Mutating a minibinder against a flavodoxin

The starting design is a 93-residue minibinder that sits with its β-sheet against a helix and neighbouring loops of its target, a flavodoxin from Lactobacillaceae. All structures and binding outcomes here come from computation, not measurement.

Target: MPKNLIIYFSATGITQEAAQQLKQLINADLIQLEPVHGFSDDYESIVAWGKQQLDNQQHPQIKTKLPDLTTYQTVYIGFPTWWQQPPMIIHSLFDEADFKDKTIVPFTTSMSTPLSDSLPYLRKMSKSSGATLAGGFRYTNKNDLKNFLLKNSSY

Starting design: SRLSPAEVERRVMAAVDRLFPDMPPERLAAKKAEIRRLLPILLRELAERPDRPAFARGTDADGEEISLALTPDPDGGYSVWIKHRGYLEAFRV

Modelled complex:
Amino acid sequence: MPKNLIIYFSATGITQEAAQQLKQLINADLIQLEPVHGFSDDYESIVAWGKQQLDNQQHPQIKTKLPDLTTYQTVYIGFPTWWQQPPMIIHSLFDEADFKDKTIVPFTTSMSTPLSDSLPYLRKMSKSSGATLAGGFRYTNKNDLKNFLLKNSSY
Amino acid sequence: SRLSPAEVERRVMAAVDRLFPDMPPERLAAKKAEIRRLLPILLRELAERPDRPAFARGTDADGEEISLALTPDPDGGYSVWIKHRGYLEAFRV
Repeated sequence: MPKNLIIYFSATGITQEAAQQLKQLINADLIQLEPVHGFSDDYESIVAWGKQQLDNQQHPQIKTKLPDLTTYQTVYIGFPTWWQQPPMIIHSLFDEADFKDKTIVPFTTSMSTPLSDSLPYLRKMSKSSGATLAGGFRYTNKNDLKNFLLKNSSY
Repeated sequence: SRLSPAEVERRVMAAVDRLFPDMPPERLAAKKAEIRRLLPILLRELAERPDRPAFARGTDADGEEISLALTPDPDGGYSVWIKHRGYLEAFRV
């Protein structure tokens, strides 16, 4: 039975929690994206790191070694929402990974900003990669996550 | 850089309303009061050092920490960052 793949970026731990809950509910490998030139876990470092990339539209180098994707069909991609869009490291992921013919299920974390704000960027990256962008979710709690998974598996 | 402090406040408060659409009014008021207290501090610091983010941290009336950052954008506006309950979001004003 083919495994799913979960790839996520997390700056403050919220997206990491979402990804860990997802892994407990599906048969998946779990990979955290880490940049080559990172930030310390203090707020000021995270802000400076994110702002520099957005202002310069620069895709940070990914330190994390991505696995061979040939055995995965569905890739869950998780991230916090910054400026109503994915952080620049998600663009770096799509630059580096071969997502051709893969199904991408995005999931985001946010105070309330919906996943739909990120969809224009995800559609563009998925189309450029030859991937299919499926319906995704904004993580809130484990029960809502279970309900999303039931809707996508029962038909 | 051309936005007055009053206009920055107005736009930030409008964005905060959108970030917390389901929050009870009294809890939202506590957060907005703390953000309103911090903004002049950030604007003053940014005026002194415009090439780096201005940062401030506060605690609202419910005892919850709120961290703010304010940076000028290349187009003459500002980016506001809010960290609250582990969430970190940014938006333009």

Binder strands 1 to 3 cover the target helix bearing Y43, V47 and K51. Strand 4 runs along the target loops that hold W82, W83 and S110 to T113, while the binder's first helix reaches target M111 and S112. Each variant is compared with the incumbent, the best design so far. Mutated positions are always the binder's.

Q: How does D to N at position 51 affect predicted binding?

A: Predicted binding is essentially unaltered, and the starting design remains the incumbent. Neither side chain makes lasting contact with the target from this loop, so removing the charge probably matters little.

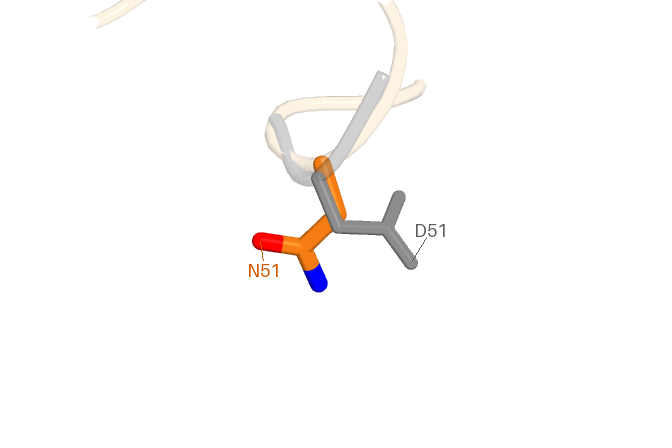
D to N at position 51, with no target residue near enough to draw; close-ups show the old side chain in gray, the new in orange and target residues in blue. Throughout, dashed lines are the polar contacts of just the one model drawn; some don't hold up in repeat predictions, and the text doesn't count them.

Q: Where does P to L at position 72 rank against the incumbent in predicted binding?

A: Above it, and L72 is carried forward. Both residues hydrogen-bond to target K51 through the backbone of strand 2. Elsewhere, binder P53 now meets K51 and binder L68 gains a backbone hydrogen bond to target Y43, while binder D73 loses its salt bridge with K51. Proline suits β-strands poorly, so replacing it may let the strand settle better.

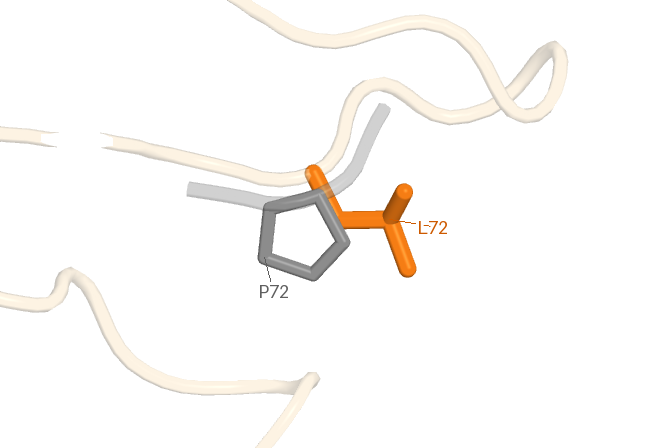
P to L at position 72, with no target residue near enough to draw.

Q: Is S to D at position 67 predicted to be affinity-enhancing, affinity-reducing or affinity-neutral?

A: Affinity-neutral in the prediction, so S67 stays. Aspartate keeps serine's backbone hydrogen bond and side-chain contact with target Y43. This spot on strand 2 appears to tolerate a small charged group.

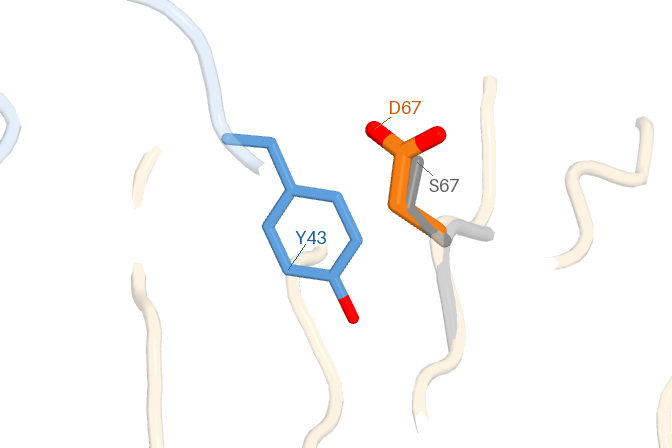
S to D at position 67, beside target Y43.

Q: In which direction does T to A at position 71 shift predicted affinity?

A: Downward, and T71 is retained. Alanine still touches target K51, and the D73 salt bridge returns, but binder P53 leaves target V47 and K51, and L68 loses its bond to target Y43. Threonine's branched side chain favours strands and may hold this part of the sheet in place.

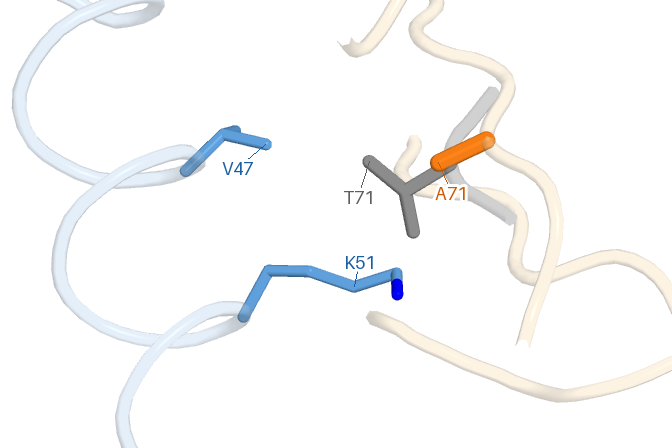
T to A at position 71, with target V47 and K51.

Q: Does D to Q at position 51 make a better or a worse predicted binder?

A: Neither; it is predicted to be comparable and is not adopted. Glutamine, like aspartate, only grazes target K51, so the added length seems to find nothing useful.

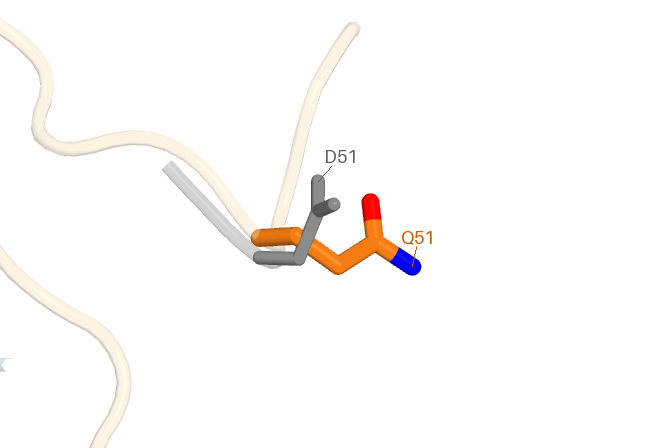
D to Q at position 51, with no target residue near enough to draw.

Q: What does Y to F at position 87 do to predicted binding?

A: It leaves predicted binding intact, and Y87 stays. Either ring lies against target I14, T109, S110 and M111, which suggests that the hydroxyl is dispensable at this strand 4 position. The L68 bond to target Y43 disappears without evident cost.

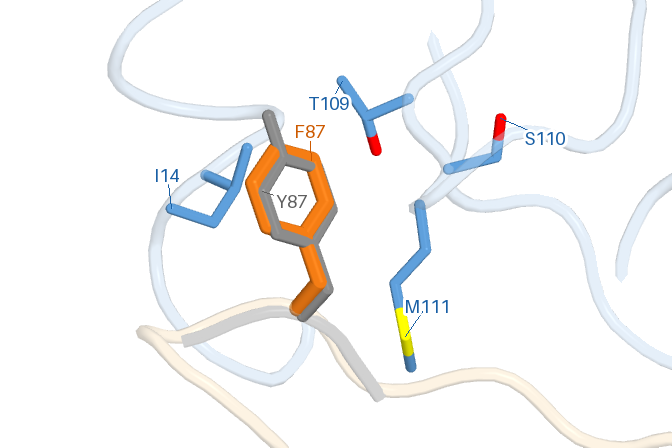
Y to F at position 87, with target I14, T109, S110 and M111.

Q: How would you characterise the effect of E to D at position 89?

A: Neutral: predicted binding is about the same, and E89 stays. The shorter acid on strand 4 loses the hydrogen bond to target T113, but keeps the one to the backbone of target M111 and touches both S110 and M111. Binder S79 also loses its bond to target W83, while binder A90 meets target W82. The T113 bond appears not to be essential.

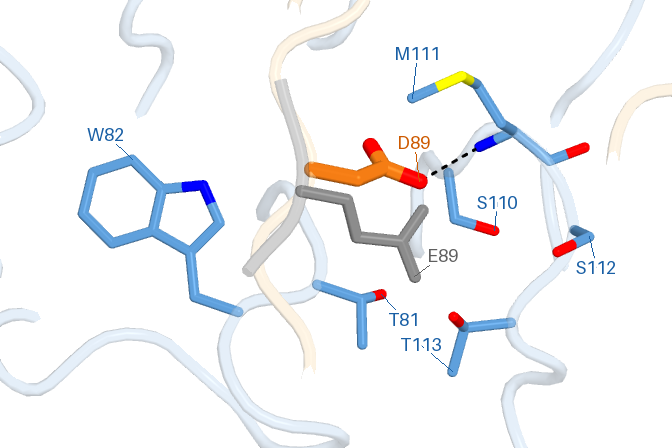
E to D at position 89, with target W82 and S110 to T113.

Q: How does A to D at position 69 rank against the incumbent?

A: Far below it in predicted binding, so A69 is retained. Aspartate still touches target V47, but the backbone bonds from positions 68 and 69 to target Y43 vanish. Binder F55 leaves V47 and P53 leaves target K51, although D73 regains its salt bridge. A likely cause is the cost of pressing a charge against a nonpolar valine, with the acidic target E44 nearby.

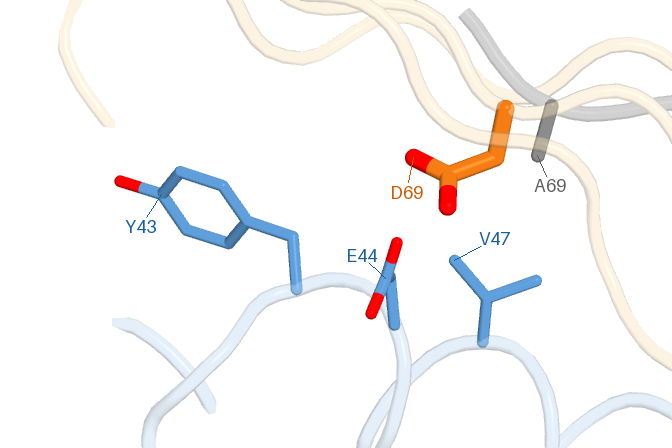
A to D at position 69, with target Y43, E44 and V47.

Q: Does L to Q at position 88 enhance predicted affinity, reduce it or leave it alone?

A: It reduces predicted affinity, and L88 is retained. From strand 4, leucine touches target T12, Y43 and I46 and makes a backbone hydrogen bond to W82. Glutamine keeps only the Y43 contact. Binder P53 and L68 also lose their contacts, while the D73 salt bridge returns. A polar amide seems a poor fit for this largely hydrophobic hollow.

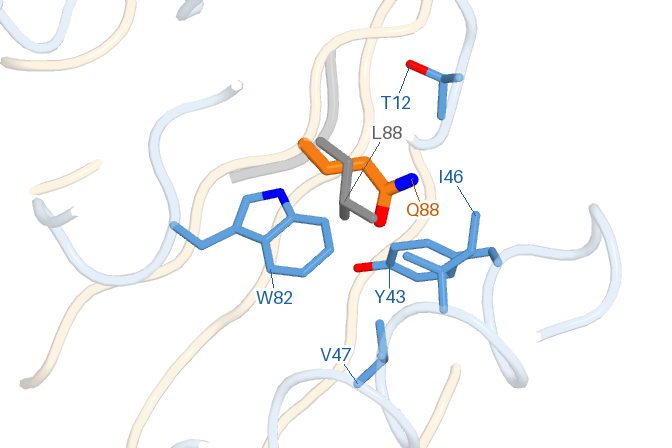
L to Q at position 88, with target T12, Y43, I46, V47 and W82.

Q: Which way is E to I at position 89 expected to move affinity?

A: Sharply downward in the prediction, so E89 is retained. Isoleucine touches target M111 but cannot replace glutamate's hydrogen bonds to the M111 backbone and T113. Binder L19 and I82 also leave M111, though H84 reaches it. Since aspartate is tolerated without the T113 bond, the important feature is probably a polar partner for the loop's backbone.

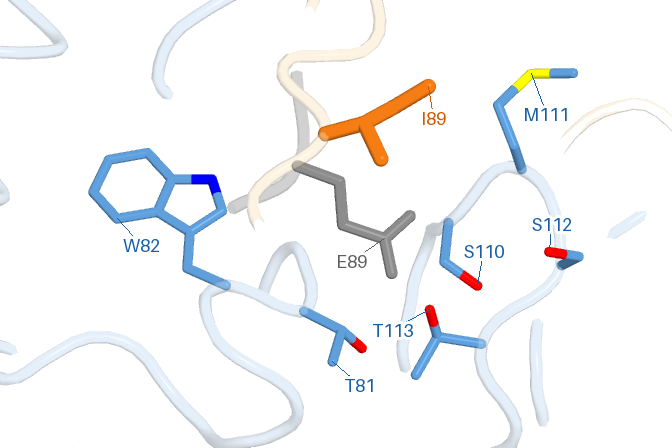
E to I at position 89, with target W82 and S110 to T113.

Q: Is the variant with P to G at position 53 a better or a worse predicted binder?

A: Neither; it stays comparable in the model, and P53 remains. Glycine gives up this loop's contacts with target V47 and K51, and the L68 bond to target Y43 goes too. Those losses alone are therefore unlikely to explain the declines at positions 69, 71 and 88.

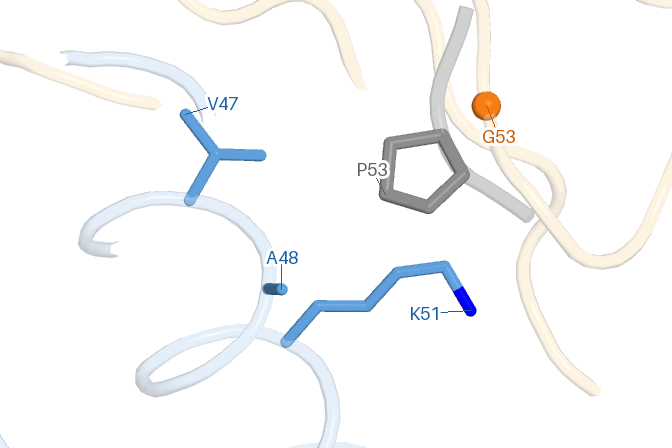
P to G at position 53, with target V47, A48 and K51.

Q: What happens to predicted binding with R to M at position 92?

A: Predicted binding strengthens, and this variant becomes the incumbent. At the end of strand 4, arginine only brushes target W83, whereas methionine rests against both W83 and L54. Binder R57 gains contact with target Y43, and binder W81 with target W82. Covering the hydrophobic patch plausibly outweighs the loss of backbone bonds from binder S67, A69 and W81 to Y43.

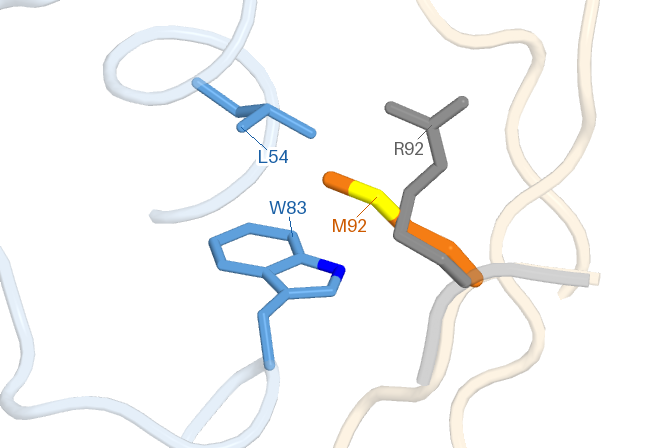
R to M at position 92, with target L54 and W83.

Q: What is the predicted effect of G to K at position 86?

A: Unfavourable: predicted binding suffers, and G86 is retained. Lysine keeps the backbone bond to target T12 and adds contact with I14 and a salt bridge with E17. Around target Y43, binder L88 gains contact and R57 loses it. These contacts do not explain the decline; the loop may need a backbone shape that glycine adopts more easily.

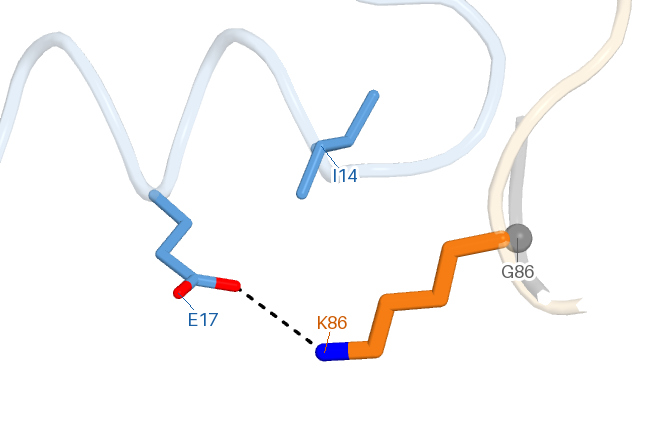
G to K at position 86, with target I14 and E17.

Q: Where does M to F at position 92 stand relative to the incumbent?

A: Above it in predicted binding, and F92 is carried forward. Phenylalanine meets the same target residues, L54 and W83, while binder S79 gains contact with W83 and L88 with target Y43. A broad, rigid ring probably covers the patch better than flexible methionine.

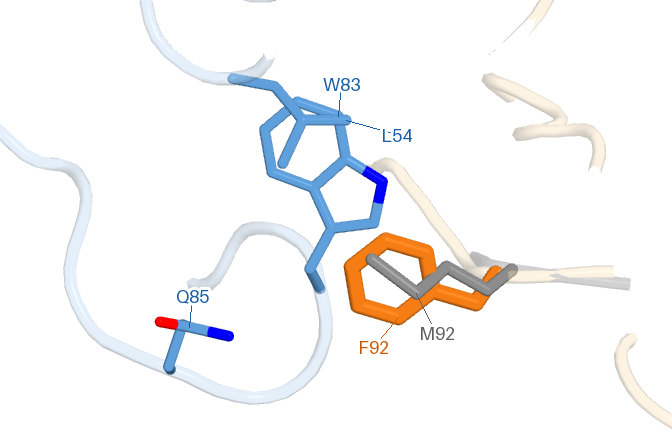
M to F at position 92, with target L54, W83 and Q85.

Q: How would you categorise L to I at position 72 for predicted affinity?

A: Affinity-neutral in the prediction, so L72 stays. The backbone bond to target K51 persists, and a new salt bridge between binder R57 and target D42 brings no clear benefit. This fits the idea that the earlier gain came from removing proline.

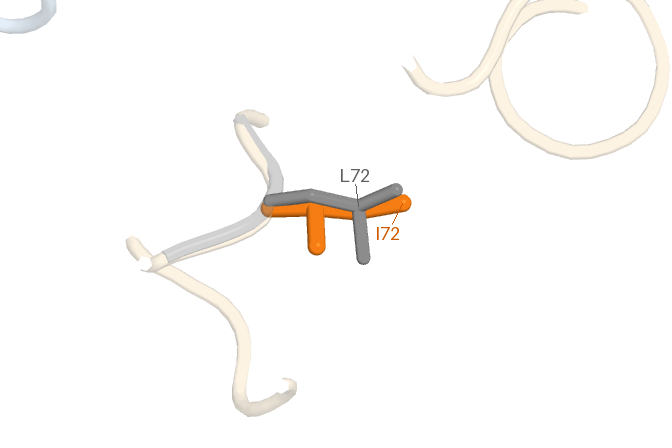
L to I at position 72, with no target residue near enough to draw.

Q: In which direction does F to L at position 91 move predicted affinity?

A: Neither; affinity is likely unchanged, and F91 stays. Phenylalanine skims target W83, M111 and T113, and leucine skims only W83. Binder P21 gains contact with target S112 as Y87 leaves target T109. This strand 4 side chain seems peripheral to the interface.

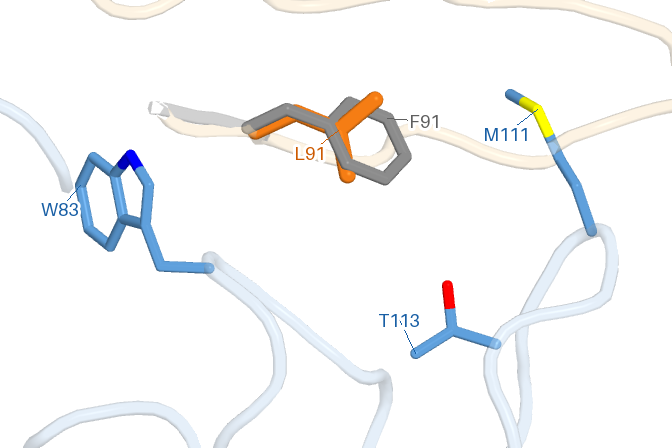
F to L at position 91, with target W83, M111 and T113.

Q: On the current incumbent, does D to N at position 51 give a better or a worse predicted binder?

A: Neither; predicted binding is comparable, and D51 stays. Both residues make only glancing contact with target K51. Binder R57 pairs with target D42 and F91 meets target M111, to no clear effect.

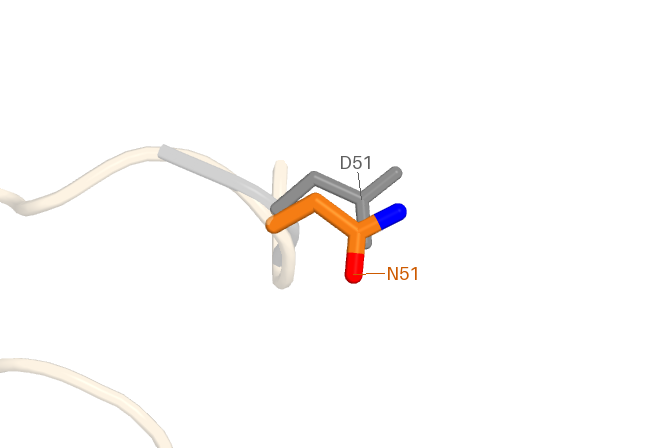
D to N at position 51 in the later incumbent, with no target residue near enough to draw.

The best design carries P to L at position 72 and R to F at position 92. It is predicted to bind far better than the starting design, and its interface is modelled with confidence.

Final design: SRLSPAEVERRVMAAVDRLFPDMPPERLAAKKAEIRRLLPILLRELAERPDRPAFARGTDADGEEISLALTLDPDGGYSVWIKHRGYLEAFFV

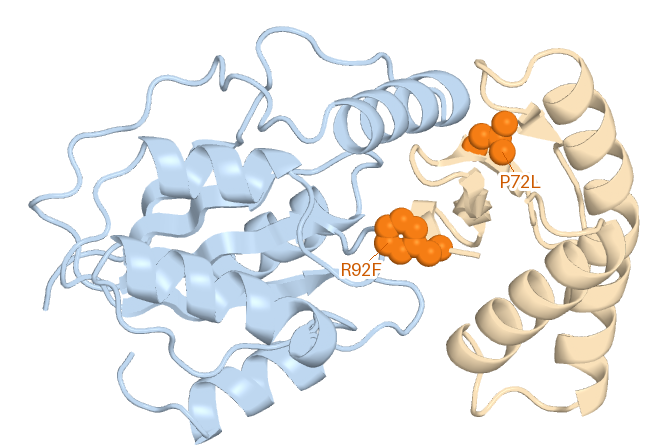
The final complex, with the target in pale blue, the binder in pale orange and the side chains that differ from the start as orange spheres.

For this target, the predictions favour hydrophobic cover on the helix and around W83, together with a polar partner for the M111 loop. On strand 4, that means an aromatic ring at binder position 92 against target L54 and W83, leucine at 88 against target Y43 and I46, and glutamate or aspartate at 89. Either tyrosine or phenylalanine serves at 87. On strand 2, they favour small, nonpolar alanine at 69 facing target V47, threonine at 71, and leucine or isoleucine at 72, with glycine in the loop at 86. Binder F55, W81 and A90 also make extensive contact but are untested, while positions 51, 53, 67 and 91 tolerate the mutations tried.

The predictions argue against aspartate at 69, alanine at 71, proline at 72, lysine at 86, glutamine at 88, isoleucine at 89 and arginine at 92. They also give little reason to chase salt bridges, since no variant that gains one is predicted to bind better.